User: What is the target, and where does the binder sit on it?

Advisor: The target is the Obg domain of the GTPase Obg from Chlorobaculum tepidum. The site consists mostly of loops, with a short stretch of strand, and mixes aromatic rings, prolines and charged groups. Every structure and binding outcome discussed here is a computational prediction, not a measurement.

User: The target sequence is: MKFVDSAKISVKAGDGGRGCVSFRREKFVPKGGPDGGDGGRGGHVYLRANKQLTTLLDFKYRKSYIAGRGGHGLGARKSGKDGKDVIIGVPCGTVVRNVETGEVICDMVEDGQEIMIAKGGRGGWGNQHFATATRQAPRFAQPGEPGEEYELEMELKLM

The starting minibinder is: APKYDSEEIKKAWVMWALFVVATLMQLKITPGQEEVLKKYGFKSFEELFEWIKKEGEKKIHKLIEAMDDLMKVLSKENQ

A model of the two together, with the target as the first chain:
Amino acid sequence: MKFVDSAKISVKAGDGGRGCVSFRREKFVPKGGPDGGDGGRGGHVYLRANKQLTTLLDFKYRKSYIAGRGGHGLGARKSGKDGKDVIIGVPCGTVVRNVETGEVICDMVEDGQEIMIAKGGRGGWGNQHFATATRQAPRFAQPGEPGEEYELEMELKLM
Amino acid sequence: APKYDSEEIKKAWVMWALFVVATLMQLKITPGQEEVLKKYGFKSFEELFEWIKKEGEKKIHKLIEAMDDLMKVLSKENQ
């Protein structure tokens, strides 16, 4: 068994889905109102401390963790699906640092401790939010918010 | 600080925001809308429009926050 005292990984939370541009379709109505639904949120990335894990060795084989994208909004005011979250297990005693800034983000001490390390992007609003009695909503629905992305350095503290 | 990889997303936000604000410039401003402008340091939608053109891509986080607050107000006003 190897003891690994540090590892670098990349995490990317999912982007939010874009909103929908859609209009109600009704027989004998020349112009239905806007009914575009919102995009779903992007998936979050979590770290979870696990006392059964004792090394950072797995992170030599998998260095990139990407949560799911939020689904695009749908017609009839239907929201897109939220993206799948990712949970990354780490040993208790793992210190996590942002590579770009050098700052410590968290110290994973207690078994079962869970930290959102990257936030998924919010879904964009559909055109349903811009109805007026005499004018159509904007043809573009709101874009989804980008998910957070980090390069992380993880260091396992010595006993 | 979080990274955002897509220039396409930033440009989409700017174009969408310009369209929304231009539409609002042609309407009577409401108290809720004025509160959003004041929160972000703008005197008018005209000032916000010009700021978006010049700074929106560079200060994408401020743009997103401001537009989200504005959309919440607009959604409440449509109910």

How are its variants compared?

Advisor: Each step makes replacements in the parent, the best design so far, and is judged against it. Replacements are always in the binder. It has 79 residues, so any higher residue number belongs to the target.

User: What does D5→Y/W13→Q do?

Advisor: The predicted effect is strongly positive, and this becomes the parent. Binder D5 lies near the like charge of target E149, whereas Y5 rests on P146. In helix 1, W13 hydrogen-bonds to the G144 backbone; Q13 bonds to Q142 and the P143 backbone, and the pose shifts. Both reduced repulsion and better polar pairing may help, but this step cannot separate them.

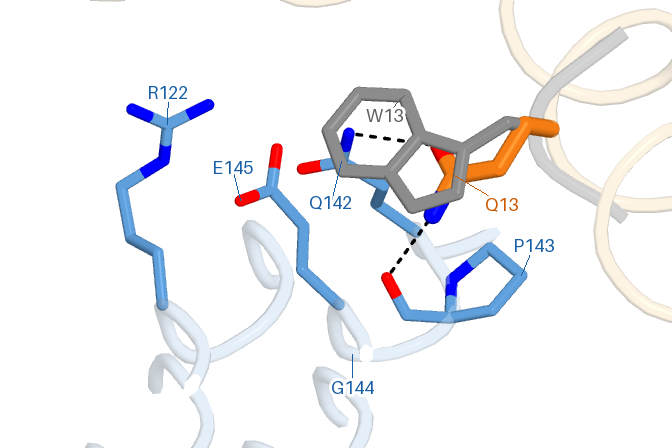
W13→Q beside target R122 and Q142 to E145, with the old side chain gray, the new one orange and target residues blue. In every panel, a dashed line is a polar contact in that particular model; the text follows the consensus of the predictions, so the two can differ.

User: And Y5→W/F19→S?

Advisor: This pair has a positive predicted effect and is carried forward. The broader W5 ring covers target E145 as well as P146, and binder Y4 gains contacts with E148 and E149. S19 touches F140, as F19 does. Better packing of the binder's N-terminal loop is a plausible reason, though neither replacement is isolated.

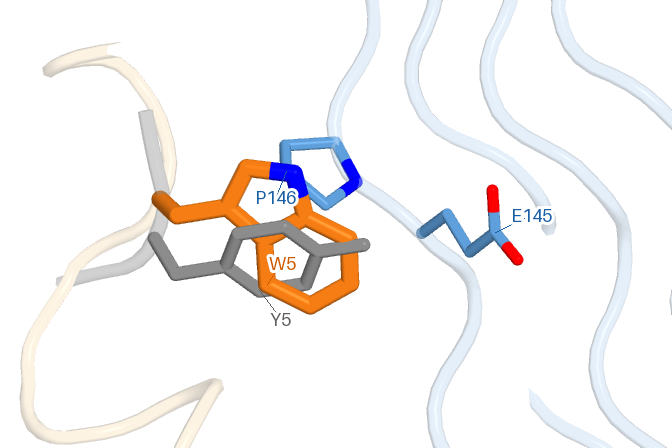
Y5→W with target E145 and P146.

User: What about Y4→L/I64→K?

Advisor: The predicted effect is negative, so the parent stays. L4 loses the tyrosine's contacts with target P146, E148 and E149. In helix 4, K64 forms a salt bridge with E145 but also approaches the positively charged R122. Lost packing, repulsion or both could be responsible.

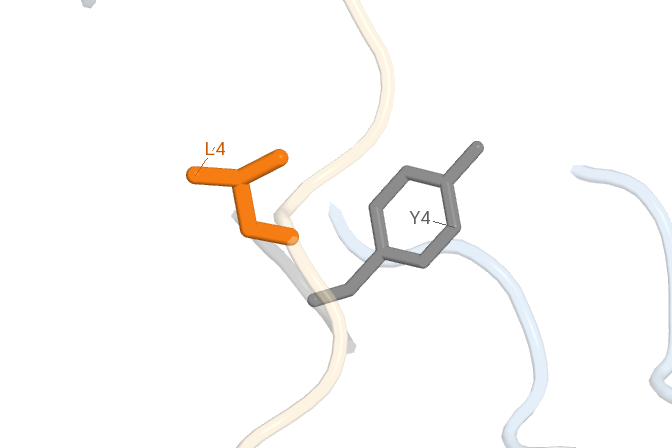
Y4→L, with the old binder laid onto the new pose.

User: How does W5→K/K72→M fare?

Advisor: It comes out negative in the predictions and is dropped. K5 lies against target E149 instead of E145 and P146. M72, in helix 4, gives up the lysine's contact with W125 and only grazes R122. The binder adopts a different pose, perhaps because it loses contacts at both ends.

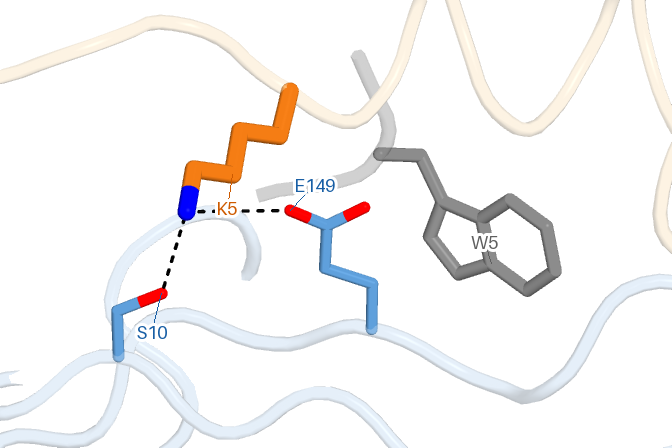
W5→K near target S10 and E149, with the old binder laid onto the new pose.

User: What happens with M67→I/D68→N?

Advisor: The predicted effect is neutral, leaving the parent in place. Neither residue at binder position 67 makes lasting contact with the target. N68 trades the aspartate's salt bridge with R122 for a hydrogen bond and still bonds to W125, suggesting that an uncharged polar group can serve here.

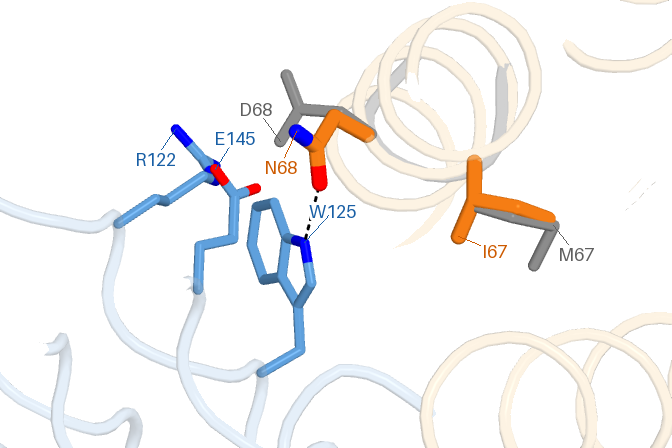
M67→I/D68→N with target R122, W125 and E145.

User: And Q13→W/I64→N?

Advisor: Here the predicted effect is strongly negative. W13 lies against the target loop and bonds to the G144 backbone, but lacks glutamine's hydrogen bonds to Q142 and P143. N64 adds a bond to E145, which isoleucine only brushes. Binder W16 and V20 lose contact with W125 and F130, respectively. Either replacement may contribute, and neither is kept.

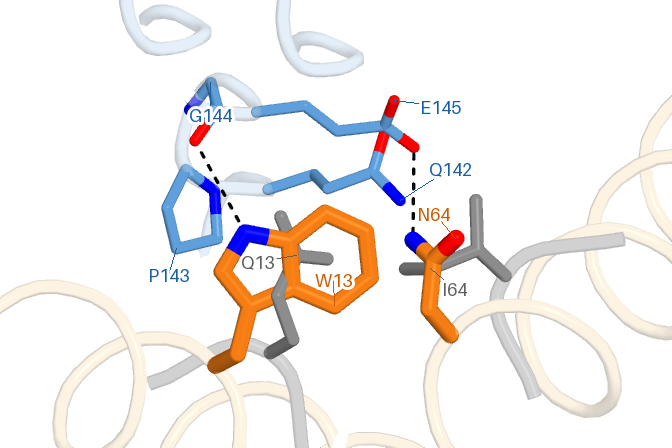
Q13→W/I64→N along target Q142 to E145.

User: What does Y4→Q/I64→S give?

Advisor: A neutral predicted effect, so the parent stands. Q4 only skims the target patch that Y4 covers, while S64 gains a hydrogen bond to E145. Salt bridges also appear from binder K3 to E145 and binder E65 to R122, so gains may offset losses.

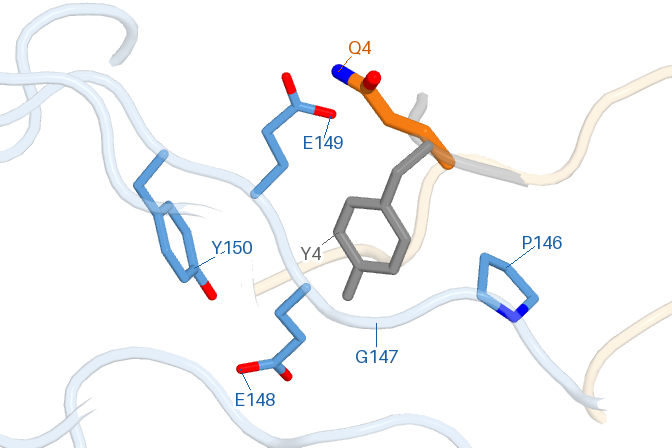
Y4→Q beside target P146 to Y150.

User: What about A12→E alone?

Advisor: Its predicted effect is negative, and alanine stays. In helix 1, E12 keeps the contact with P143 and adds a salt bridge to target R18. These contacts do not explain the decline, a reminder that an extra salt bridge need not improve a design.

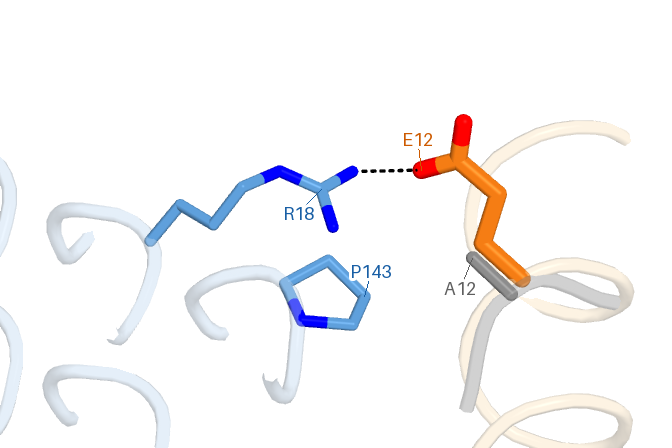
A12→E with target R18 and P143.

User: How about I64→R/M71→L?

Advisor: The prediction is strongly negative, and the pair is dropped. Like lysine, R64 pairs with target E145 but sits close to R122. In helix 4, M71 touches W125, H129 and F130, whereas the shorter, branched leucine misses H129. Binder W16, D68 and K72 also lose interactions with W125. Disruption around that ring may matter, but cannot be assigned to one replacement.

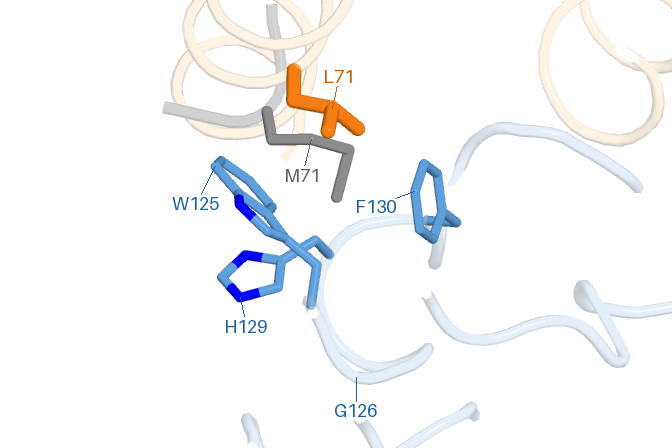
M71→L among target W125, G126, H129 and F130.

User: And I9→H/A12→I?

Advisor: A large negative effect is predicted, so neither is retained. H9 loses the isoleucine's light contact with target G144 and P146. I12 still meets P143, while binder S19 leaves F140. Extra bulk at position 12 might unsettle helix 1, which would also fit the glutamate result, but H9 could contribute.

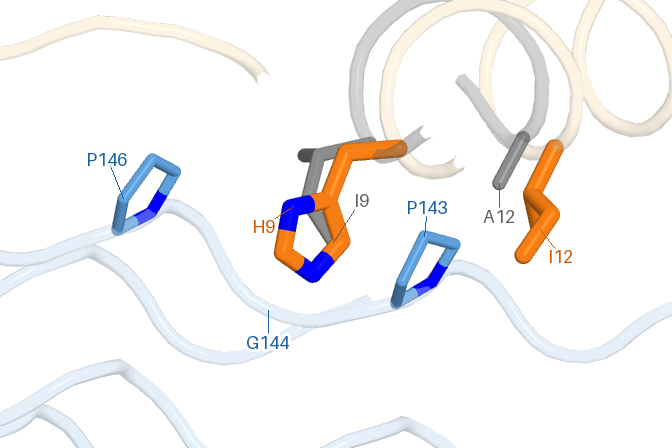
I9→H/A12→I with target P143, G144 and P146.

User: What does Q26→K/L27→A change?

Advisor: The predicted effect is neutral, and the parent remains. Binder position 26 only grazes target Q136 either way. In the following loop, A27 loses the leucine's contact with T134, which suggests that this contact is dispensable.

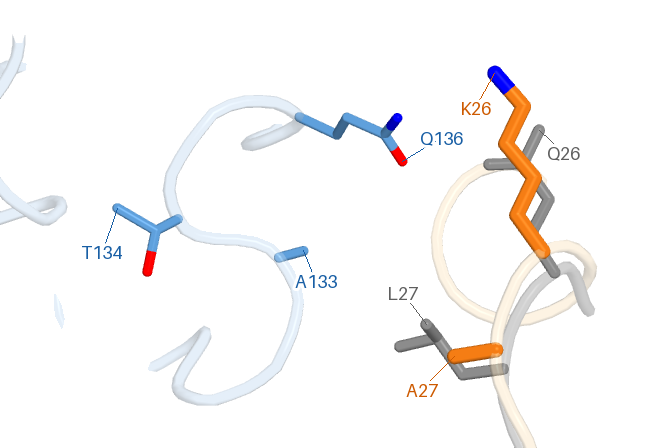
Q26→K/L27→A near target A133, T134 and Q136.

User: What about I64→L alone?

Advisor: Its predicted effect is positive, making this the parent. Isoleucine only brushes target Q142 and E145, whereas leucine settles against E145, and binder W16 gains contact with P143. Leucine branches farther from the backbone, so the benefit probably comes from shape.

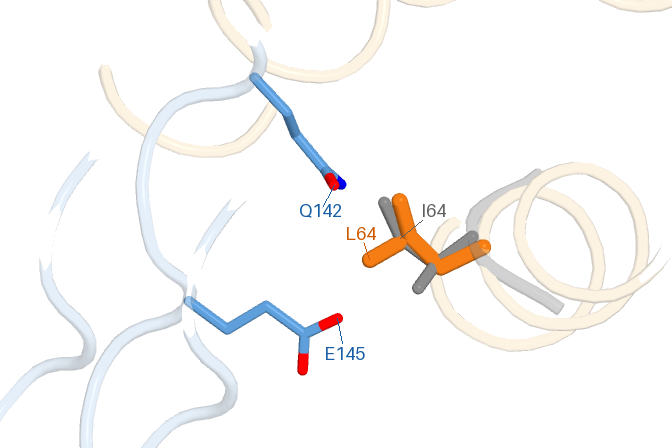
I64→L with target Q142 and E145.

User: And L74→Q?

Advisor: The prediction is neutral, and leucine stays. In helix 4, Q74 preserves the contact with target F130, touches H129 and bonds to its backbone. Binder N78 also gains bonds to the target backbone. The contacts leave it unclear why these additions bring no advantage.

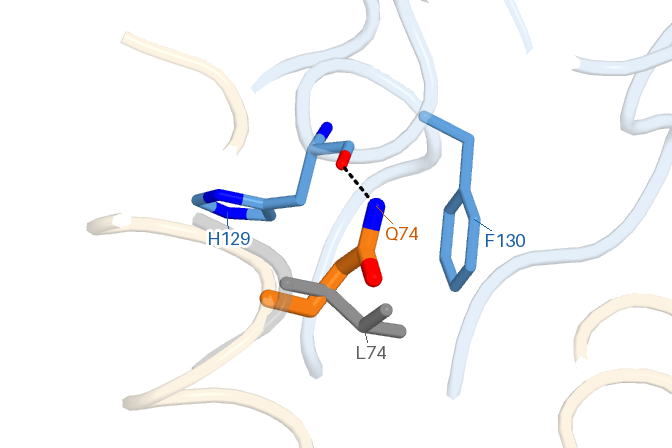
L74→Q beside target H129 and F130.

User: What comes of V20→E/K72→G?

Advisor: The predicted effect is strongly negative, and the variant is dropped. In the parent, V20 of helix 1 sits against target F130 and F140, and K72 against W125. The variant cannot be placed reliably, so its contacts are unknown. Burying a charge among phenyl rings is costly and glycine tends to destabilize helices; either could account for this.

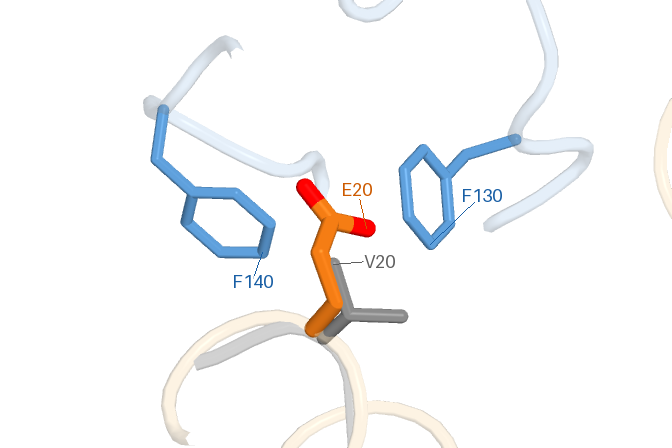
V20→E near target F130 and F140, with the variant laid onto the parent's pose.

User: How does Q13→E do?

Advisor: Its predicted effect is strongly negative, so glutamine stays. The parent's Q13 bonds to target Q142 and the backbones of P143 and G144; with E13, no dependable pose emerges. Glutamate has nearly the same shape, but is charged and cannot donate hydrogen bonds. The amide, able to both donate and accept, therefore seems important.

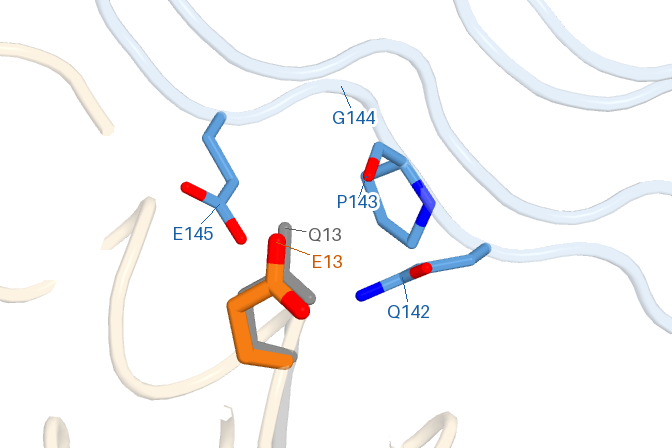
Q13→E beside target Q142 to E145, with the variant laid onto the parent's pose.

User: And W5→R/S75→T?

Advisor: The pair is strongly negative in the predictions and is set aside. R5 only skims target E145 and P146, where tryptophan rests. In helix 4, T75 keeps serine's hydrogen bond to H129 but not its packing. The pose shifts, and binder Y4, W16 and V20 each lose a contact. As with lysine, losing the ring at position 5 is a plausible but unisolated cause.

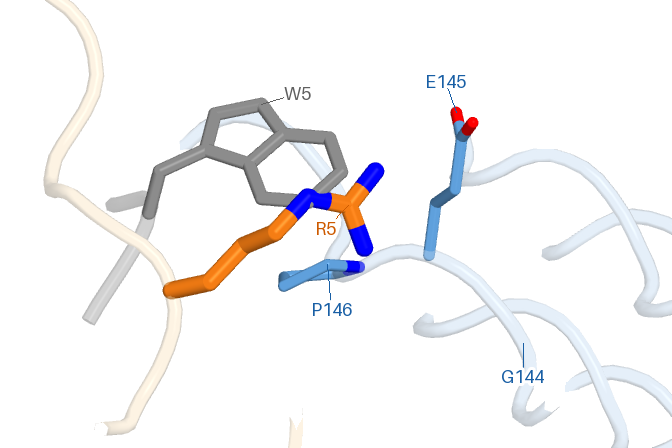
W5→R with target G144, E145 and P146.

User: What does N78→S do?

Advisor: The predicted effect is neutral, and the parent is kept. Near the end of helix 4, N78 bonds to the target Q128 backbone and touches H129 and A131. Serine makes only glancing contacts there, so these interactions appear to contribute little.

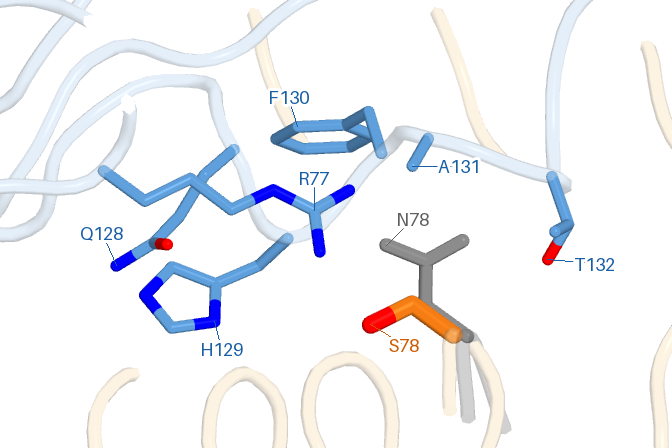
N78→S near target R77 and Q128 to T132.

User: What about L27→H/L64→N?

Advisor: A negative effect is predicted, so both leucines stay. H27 rests on target T134, whereas L27 in this parent only grazes T132 and Q136. N64 exchanges packing against E145 for a hydrogen bond, and binder W16 loses P143. Undoing the contacts gained with L64 may explain it, though H27 could share responsibility.

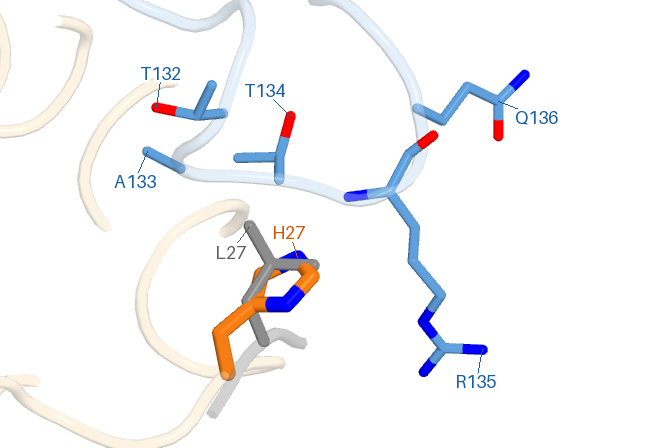
L27→H beside target T132 to Q136.

User: And S19→W?

Advisor: The predicted effect is neutral, so serine stays. Both side chains touch target F140, and the much larger ring adds no new partner. Size seems to matter little at this helix 1 position.

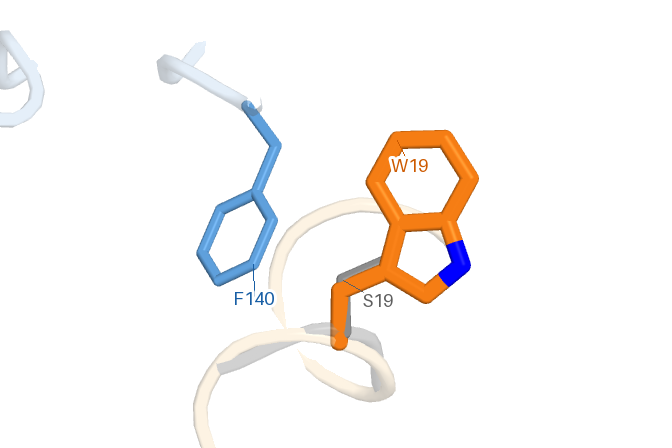
S19→W with target F140.

User: Which design ranks best overall?

Advisor: The one carrying D5→W/W13→Q/F19→S/I64→L relative to the start. The combined predicted effect is strongly positive, and the interface is modelled with confidence.

Its sequence is: APKYWSEEIKKAQVMWALSVVATLMQLKITPGQEEVLKKYGFKSFEELFEWIKKEGEKKIHKLLEAMDDLMKVLSKENQ

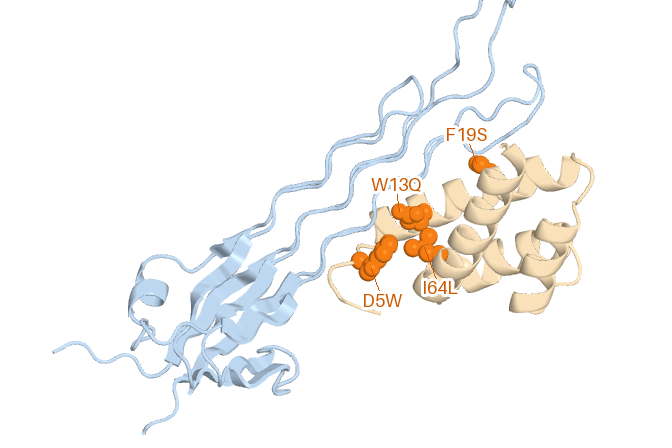
The whole final complex, with the target pale blue, the binder pale orange and side chains that differ from the start as orange spheres.

User: What does this target want from a binder?

Advisor: The predictions favor a close fit along target Q142 to E149. Single replacements support glutamine at binder position 13, bonding to that loop, and leucine at 64, against E145. Paired replacements suggest an aromatic ring at 5, over P146. Tyrosine at 4 extends this packing, though glutamine there is tolerated alongside S64.

Binder W16, V20, M71 and K72 cover the target's aromatic patch of W125, F130 and F140, although their individual contributions are not isolated. A polar group at 68 meets R122 and W125. Binder positions 19, 26, 67, 74 and 78 appear more permissive.

The predictions disfavor glutamate at 12 or 13. Less certainly, because the evidence comes from pairs, they also disfavor charge at 5 or 20, bulk at 12, tryptophan at 13, and lysine, arginine or asparagine at 64. Overall, they favor well-fitted packing around a precisely placed amide over simply adding salt bridges or hydrogen bonds.